# Engineering an antibody Fv against TusA

The target was the sulfurtransferase TusA from Hyphomicrobiales.

Target sequence: MIFGVSSTSLDLRGLNCPLPVLRTRKMLRRLAHGCRLIVECTDPLAVIDIPHLLRETGDTLEHQEASNGLFIFHIKRGKG

Starting Fv, numbered sequentially along each chain: VH: QVQLVQSGAEVKKPGSSVKVSCKASGYTFNSYYLHWVRQAPGQGLEWMGVIVPLFSRTDYNQRFKGRVTITADESTSTAYMELSSLRSEDTAVYYCARATMALSGFDYWGQGTLVTVSS VL: DIVMTQTPLSLSVTPGQPASISCRSSRSLRIDDEPDELHWYLQKPGQSPQLLIYKASNRFIGVPDRFSGSGSGTDFTLKISRVEAEDVGVYYCSQTLTKLVTFGQGTKLEIK

Structure prediction before any mutation:
Amino acid sequence: MIFGVSSTSLDLRGLNCPLPVLRTRKMLRRLAHGCRLIVECTDPLAVIDIPHLLRETGDTLEHQEASNGLFIFHIKRGKG
Amino acid sequence: QVQLVQSGAEVKKPGSSVKVSCKASGYTFNSYYLHWVRQAPGQGLEWMGVIVPLFSRTDYNQRFKGRVTITADESTSTAYMELSSLRSEDTAVYYCARATMALSGFDYWGQGTLVTVSS
Amino acid sequence: DIVMTQTPLSLSVTPGQPASISCRSSRSLRIDDEPDELHWYLQKPGQSPQLLIYKASNRFIGVPDRFSGSGSGTDFTLKISRVEAEDVGVYYCSQTLTKLVTFGQGTKLEIK
Repeated sequence: MIFGVSSTSLDLRGLNCPLPVLRTRKMLRRLAHGCRLIVECTDPLAVIDIPHLLRETGDTLEHQEASNGLFIFHIKRGKG
Repeated sequence: QVQLVQSGAEVKKPGSSVKVSCKASGYTFNSYYLHWVRQAPGQGLEWMGVIVPLFSRTDYNQRFKGRVTITADESTSTAYMELSSLRSEDTAVYYCARATMALSGFDYWGQGTLVTVSS
Repeated sequence: DIVMTQTPLSLSVTPGQPASISCRSSRSLRIDDEPDELHWYLQKPGQSPQLLIYKASNRFIGVPDRFSGSGSGTDFTLKISRVEAEDVGVYYCSQTLTKLVTFGQGTKLEIK
């Protein structure tokens, strides 16, 4: 497996609804098509909000992880 | 497709409680927010509260001061709104409505349930 | 609490003519450069509300393109380019910027 070369991390641990979705949307607008974004959250509502956000923005949720209150979203920027 | 089907009309006496159901179909119940909104006869819309069924997390309009309780049953994809200590001013059509995420609009609404409070 | 004020409260329109409804919020509905948290609903006679426009200017699925939303901050407008008989009902704006969702008073649209 080859990971994307252009990958950005966004640390949203400790932030609560609605901040994770707002900050993720803001970061996605700054990324070029095909770039990858890794988002780390601790608010469980991100599990609902992030997938819906990505359907709205046309970006792809490539992978999602959850462990011990940490939620990680692997996102690929689509054509905006 | 997406449907929110509510329980039938009710007539209640002042001081009693009412519990309205909202059965969801056509989507993954735990992946969405569910709101309750009421409309008194000839009047506008008033938001009552929200539940996140996946976590049983609720927020309420302080106007109702603990008289409203919203619950959900994942196994039946059904949400419930209970309003206690009913007054004549609680006569209204009660709606459930779906939202996709925090800060989103309400994309699908139930058909409404008329609750009439009279002695 | 964010107060939503609609004008006019009642509107009578000749079929085929345009209509415009204003919604003003008591404070800005914008967060940074995000779309404003302002939504429009139509409640047709005897029906539940239906979403028309979300986040100020986005048409919900199935909504005809004669409906458009515009505005930002505190001042928003819903326009219907050519009113049809099926457009009769009460139009509500709503904000979801805060956890306490609030609605405008409604604008009743009638055909004359």

All structures and outcomes here were predicted by a model, and none was tested experimentally.

## The heavy chain around target H52 and L45

Trial 1 made heavy-chain T100H/M101I. T100 had rested on target H52 and formed a backbone hydrogen bond with it, while M101 lay against target D49, H52 and L53. Predicted affinity fell sharply. The variant could not be placed reliably, so no contacts explained the loss.

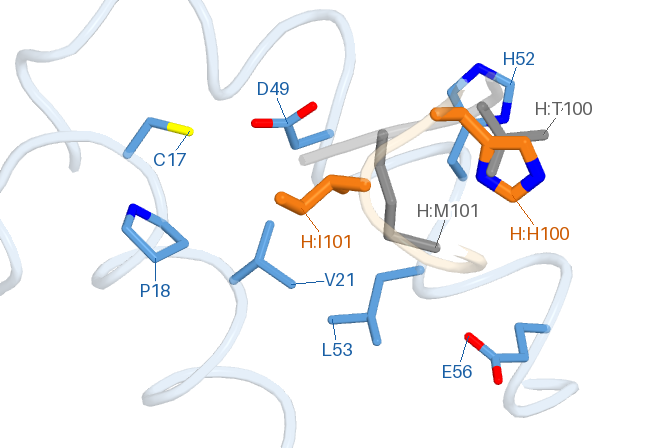
Heavy-chain T100H/M101I near target D49, H52 and L53, with old side chains gray, new ones orange and target residues blue. Here and below, any dashes link polar atoms that lie close in one sampled model; the description keeps to bonds found in a majority of the models.

Trial 2 introduced heavy-chain S31H/Y32F/R57E. S31 and Y32 had contacted target H52, and R57 had touched target L45 and formed a salt bridge with target D43. The result was a large fall in predicted affinity. Both H52 contacts survived, but E57 only grazed target P44. Exchanging a positive charge for a negative one beside D43 was the likeliest cause.

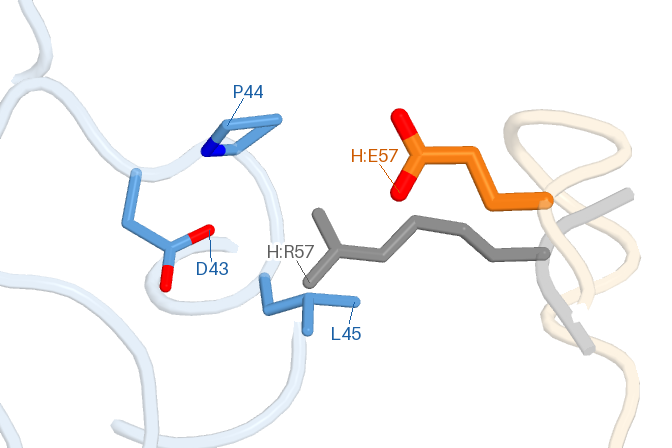
Heavy-chain R57E beside target D43, P44 and L45.

Trial 3 tested heavy-chain F55L/T100E, where F55 had covered target P44 and L45 and T100 had met target H52. Predicted affinity rose, and this variant replaced the starting design as the template for further substitutions. L55 kept both contacts, suggesting that an aromatic ring was unnecessary, and E100 kept the backbone hydrogen bond. Neither observation accounted for the gain.

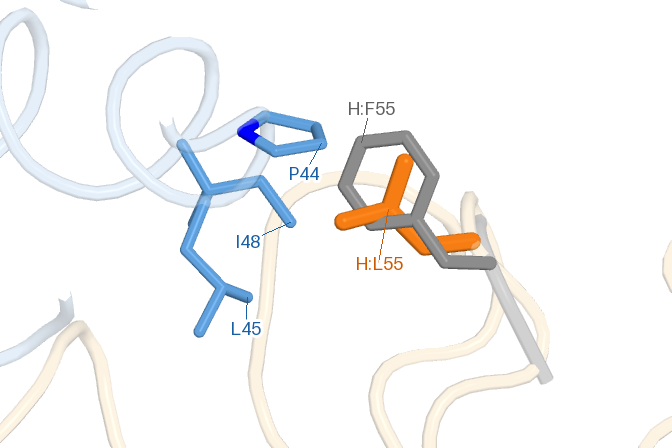
Heavy-chain F55L with target P44, L45 and I48.

## The surface around target I48 and D49

Trial 4 combined heavy-chain Y32V/Y33R with light-chain I31Y. Y32 had touched target H52, Y33 had lain over target I48 and hydrogen-bonded to D49, and I31 had met target L22. Predicted affinity fell steeply, and no dependable binding mode emerged. Although arginine can pair with aspartate, it may have been a poor replacement for a ring that supplied both packing and a hydrogen bond.

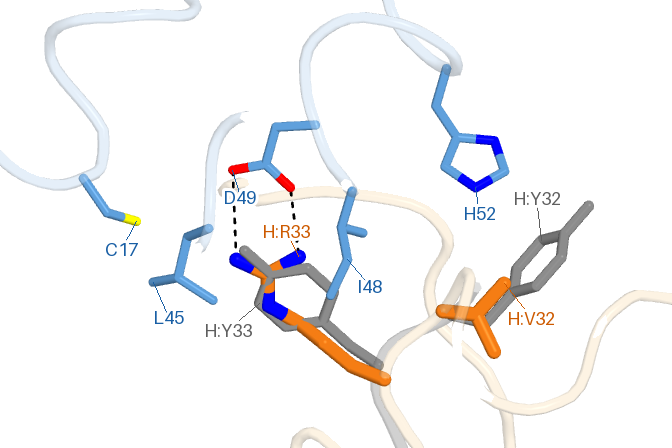
Heavy-chain Y32V/Y33R near target I48, D49 and H52.

In trial 5, heavy-chain Y33E/R57Y/M101H replaced the partners of target I48 and D49, of D43 and L45, and of D49, H52 and L53, respectively. Predicted affinity fell far below the template's. The Fv shifted, losing the D43 salt bridge and the L53 contact. E33 sat close to target D49, where the like charges probably repelled.

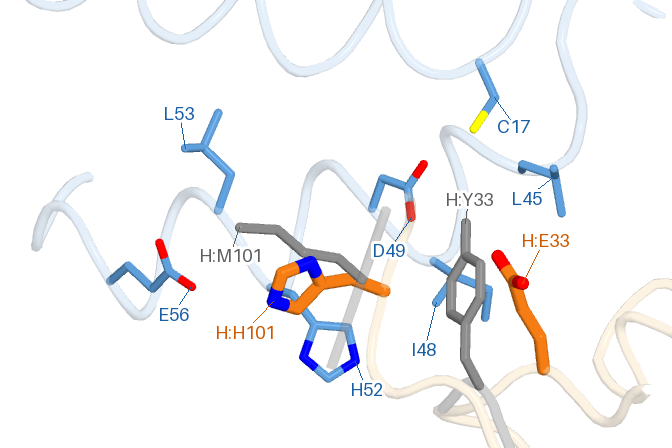
Heavy-chain Y33E/M101H with target I48, D49, H52 and L53.

Trial 6 paired heavy-chain L54V with light-chain D33F. L54 had leaned on target I48, whereas D33 only brushed target R29. Predicted affinity fell. V54 still reached I48, but F33 found no lasting partner. Thinner packing or the removal of an acid near a basic patch could have been responsible.

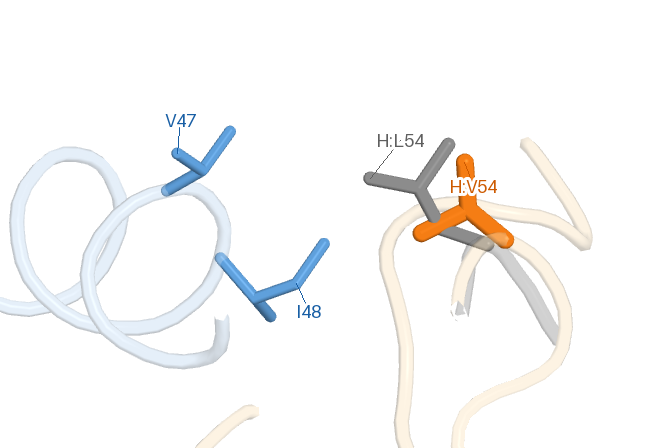
Heavy-chain L54V beside target V47 and I48.

Trial 7 made heavy-chain S31K and light-chain T96N. S31 had formed a backbone hydrogen bond with target H52, and T96 had no persistent target contact. A rise in predicted affinity made this the new template. K31 kept the bond, and N96 remained unengaged. Elsewhere, heavy-chain Y33 reached target L45, while light-chain E37 and K55 formed salt bridges with target R25 and E56, respectively, so the benefit may have been indirect.

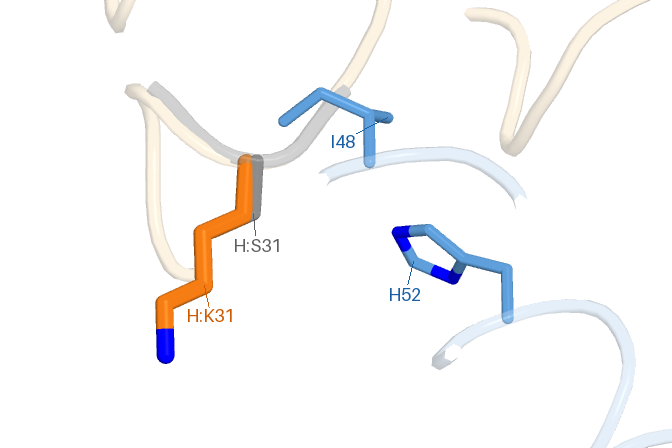
Heavy-chain S31K near target I48 and H52.

Trial 8 introduced heavy-chain Y33E/R57N, replacing the ring over target L45, I48 and D49 and the arginine paired with target D43. Predicted affinity fell heavily. No reliable complex was modelled, plausibly because both acidic target residues lost a partner as another acid arrived.

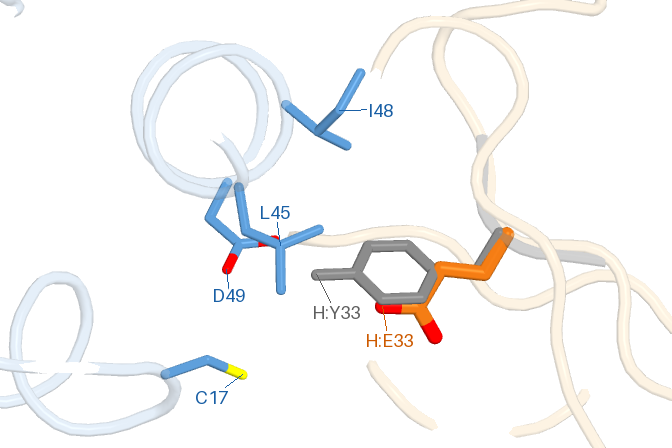
Heavy-chain Y33E, overlaid on the template's pose, with target L45, I48 and D49.

## Target L22, R29 and the neighbouring helix

Trial 9 tested heavy-chain K31S/M101W. K31 had bonded to target H52, and M101 had spanned target D49, H52 and L53. Predicted affinity held about level, and the template was retained. W101 lay against target P18, V21, L22 and D49, but heavy-chain A102 lost its backbone hydrogen bond to D49 and heavy-chain L103 left L22. The new packing may have offset those losses.

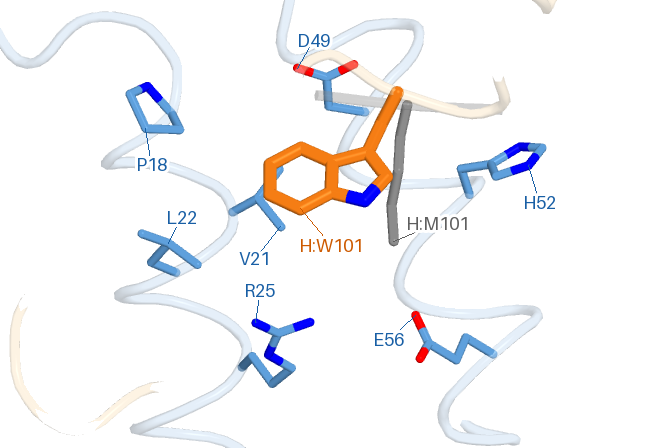
Heavy-chain M101W among target P18, V21, L22 and D49.

Trial 10 joined heavy-chain A99S to light-chain I31L/P35E. A99 had no stable target contact, I31 touched target L22, and P35 skimmed target R29. Predicted affinity rose, and all three substitutions entered the template. S99 stayed unengaged and L31 kept its contact, while E35 packed against R29 and formed a salt bridge with it. Light-chain E34 gave up its contacts, and light-chain D33 took over the pairing with target R25. The loop's acids probably fitted this basic helix better, although no substitution was tested alone.

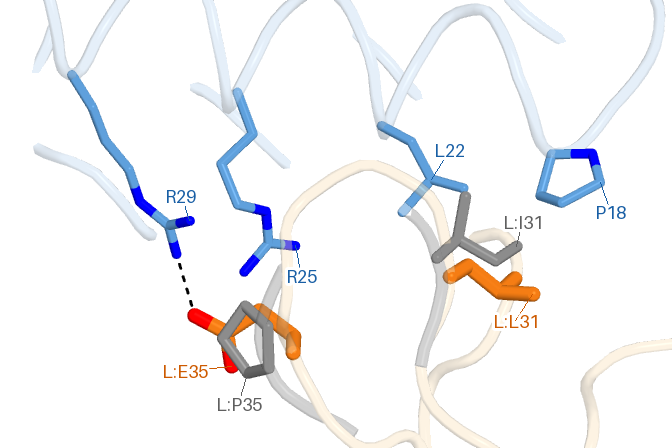
Light-chain I31L/P35E with target L22, R25 and R29.

In trial 11, heavy-chain Y33I/R57Y changed the residues that had engaged target D43, L45, I48 and D49. A steep fall in predicted affinity followed. I33 touched only target I48, and Y57 settled on target P44. Nonpolar contact apparently could not replace the hydrogen bond to D49 and the salt bridge to D43.

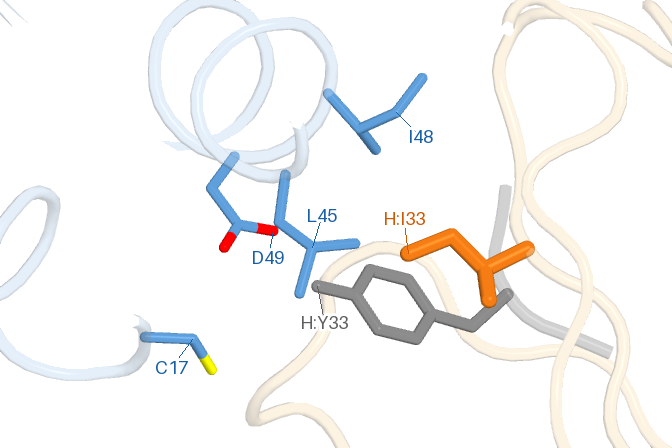
Heavy-chain Y33I near target L45, I48 and D49.

Trial 12 combined heavy-chain Y33I with light-chain E35D. Y33 had covered target L45, I48 and D49, and E35 had paired with target R29. Predicted affinity fell greatly, even with heavy-chain R57 intact. The Fv adopted a different pose, with I33 on target L22 and D35 bridging to target K26 and R30. This suggested that the tyrosine helped set the orientation, though the shorter acid may also have contributed.

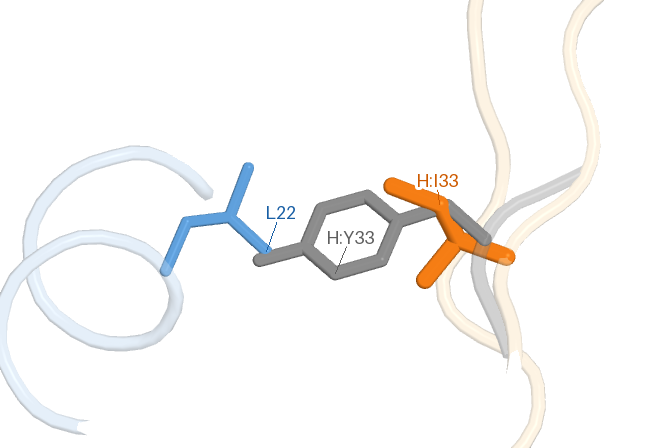
Heavy-chain Y33I beside target L22, with the template overlaid on the variant's pose.

## The CDR-H3 loop

Trial 13 made heavy-chain L54I/M101G/A102L. L54 had touched target I48, M101 had spanned target D49, H52 and L53, and A102 had met target P18 and bonded to D49. Predicted affinity fell by a wide margin. L102 kept the backbone bond and reached target C17, but I54 and G101 scarcely met the target. Lost packing, perhaps with added flexibility from glycine, was the likely cost.

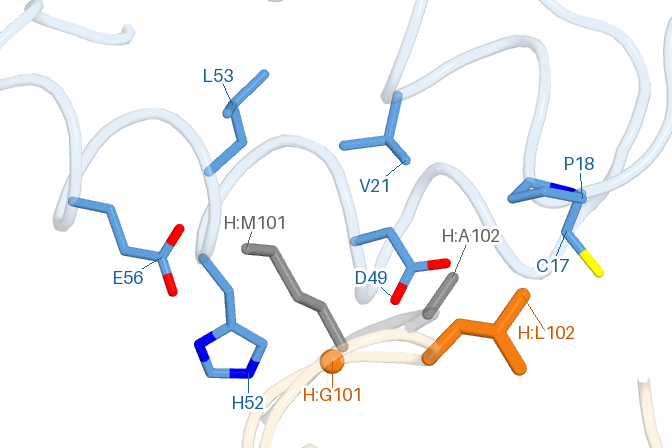
Heavy-chain M101G/A102L with target C17, P18, D49 and H52.

Trial 14 tested heavy-chain L54V/M101Q/L103Y, altering the same partners of target I48 and L53 along with the leucine on target P18 and L22. Again predicted affinity fell sharply. Q101 hydrogen-bonded to the backbone of target D49 but missed L53, Y103 traded target L22 for V21, and V54 hardly reached target I48. The added bond seemed insufficient to repay the lost hydrophobic contact.

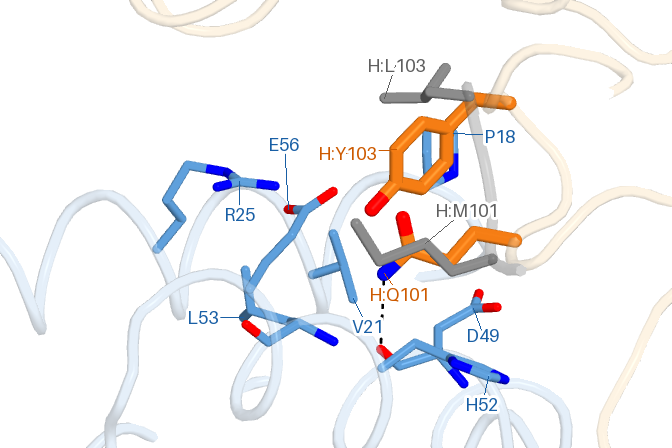
Heavy-chain M101Q/L103Y near target P18, V21, D49 and L53.

## The CDR-L1 and CDR-H1 loops

Trial 15 paired heavy-chain L55M with light-chain L31K/D33E. L55 had covered target P44 and L45, L31 had touched target L22, and D33 had engaged target L22, R25 and R29. Predicted affinity fell. M55 preserved its contacts, but K31 had no steady partner and E33 rested on R25 without a salt bridge, pointing to the light-chain substitutions as the probable cause.

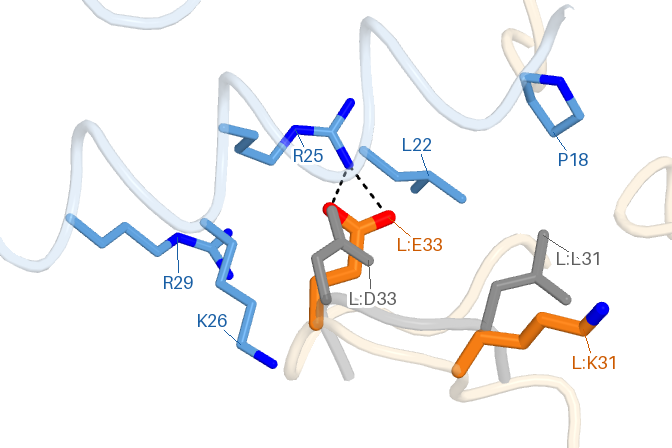
Light-chain L31K/D33E with target L22, R25 and R29.

Trial 16 introduced heavy-chain Y32E/Y33N, replacing one ring on target H52 and another on target L45, I48 and D49. The fall in predicted affinity was large. The model found no convincing placement, possibly because the small polar side chains could not supply the same packing.

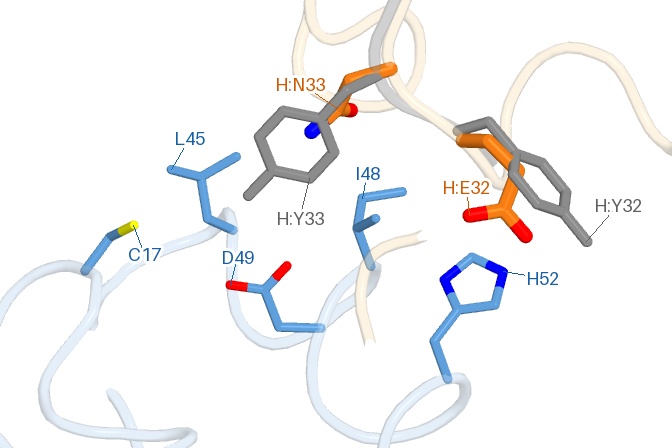
Heavy-chain Y32E/Y33N, overlaid on the template's pose, near target I48, D49 and H52.

## The whole interface

The best design came from trial 10, with predicted affinity far above that of the start. It carried heavy-chain S31K/F55L/A99S/T100E and light-chain I31L/P35E/T96N.

Final sequence: VH: QVQLVQSGAEVKKPGSSVKVSCKASGYTFNKYYLHWVRQAPGQGLEWMGVIVPLLSRTDYNQRFKGRVTITADESTSTAYMELSSLRSEDTAVYYCARSEMALSGFDYWGQGTLVTVSS VL: DIVMTQTPLSLSVTPGQPASISCRSSRSLRLDDEEDELHWYLQKPGQSPQLLIYKASNRFIGVPDRFSGSGSGTDFTLKISRVEAEDVGVYYCSQNLTKLVTFGQGTKLEIK

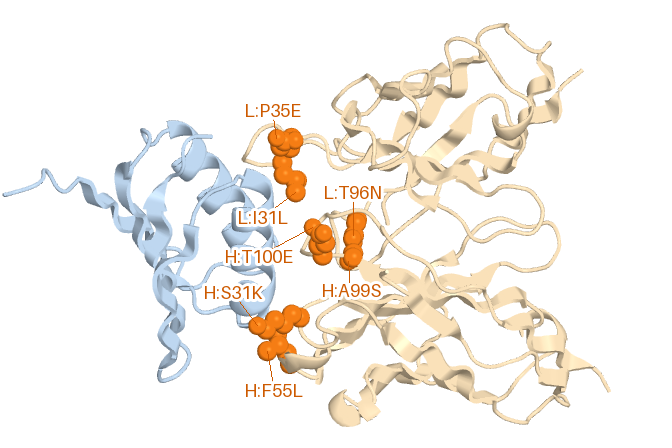
The final complex, with the target pale blue, the binder pale orange and side chains that differ from the start as orange spheres.

Because substitutions always came in groups, preferences at single positions remained inferences. On the heavy chain, the predictions favored tyrosine at 33 to cover target L45 and I48 and bond to D49, and arginine at 57 to pair with target D43. Every variant that altered either fared far worse. They also favored hydrophobic heavy-chain residues nearby: L54 on target I48, L55 on target P44 and L45, and L103 on target P18 and L22. Heavy-chain position 101 suited a long or large nonpolar side chain, with methionine retained and tryptophan tolerated.

On the light chain, the predictions favored an aliphatic residue at 31 against target L22, with D33 and E35 facing target R25 and R29. They argued against acids at heavy-chain 33 or 57, small, β-branched or polar residues at heavy-chain 101, and giving up hydrophobic contact with target I48 and L22.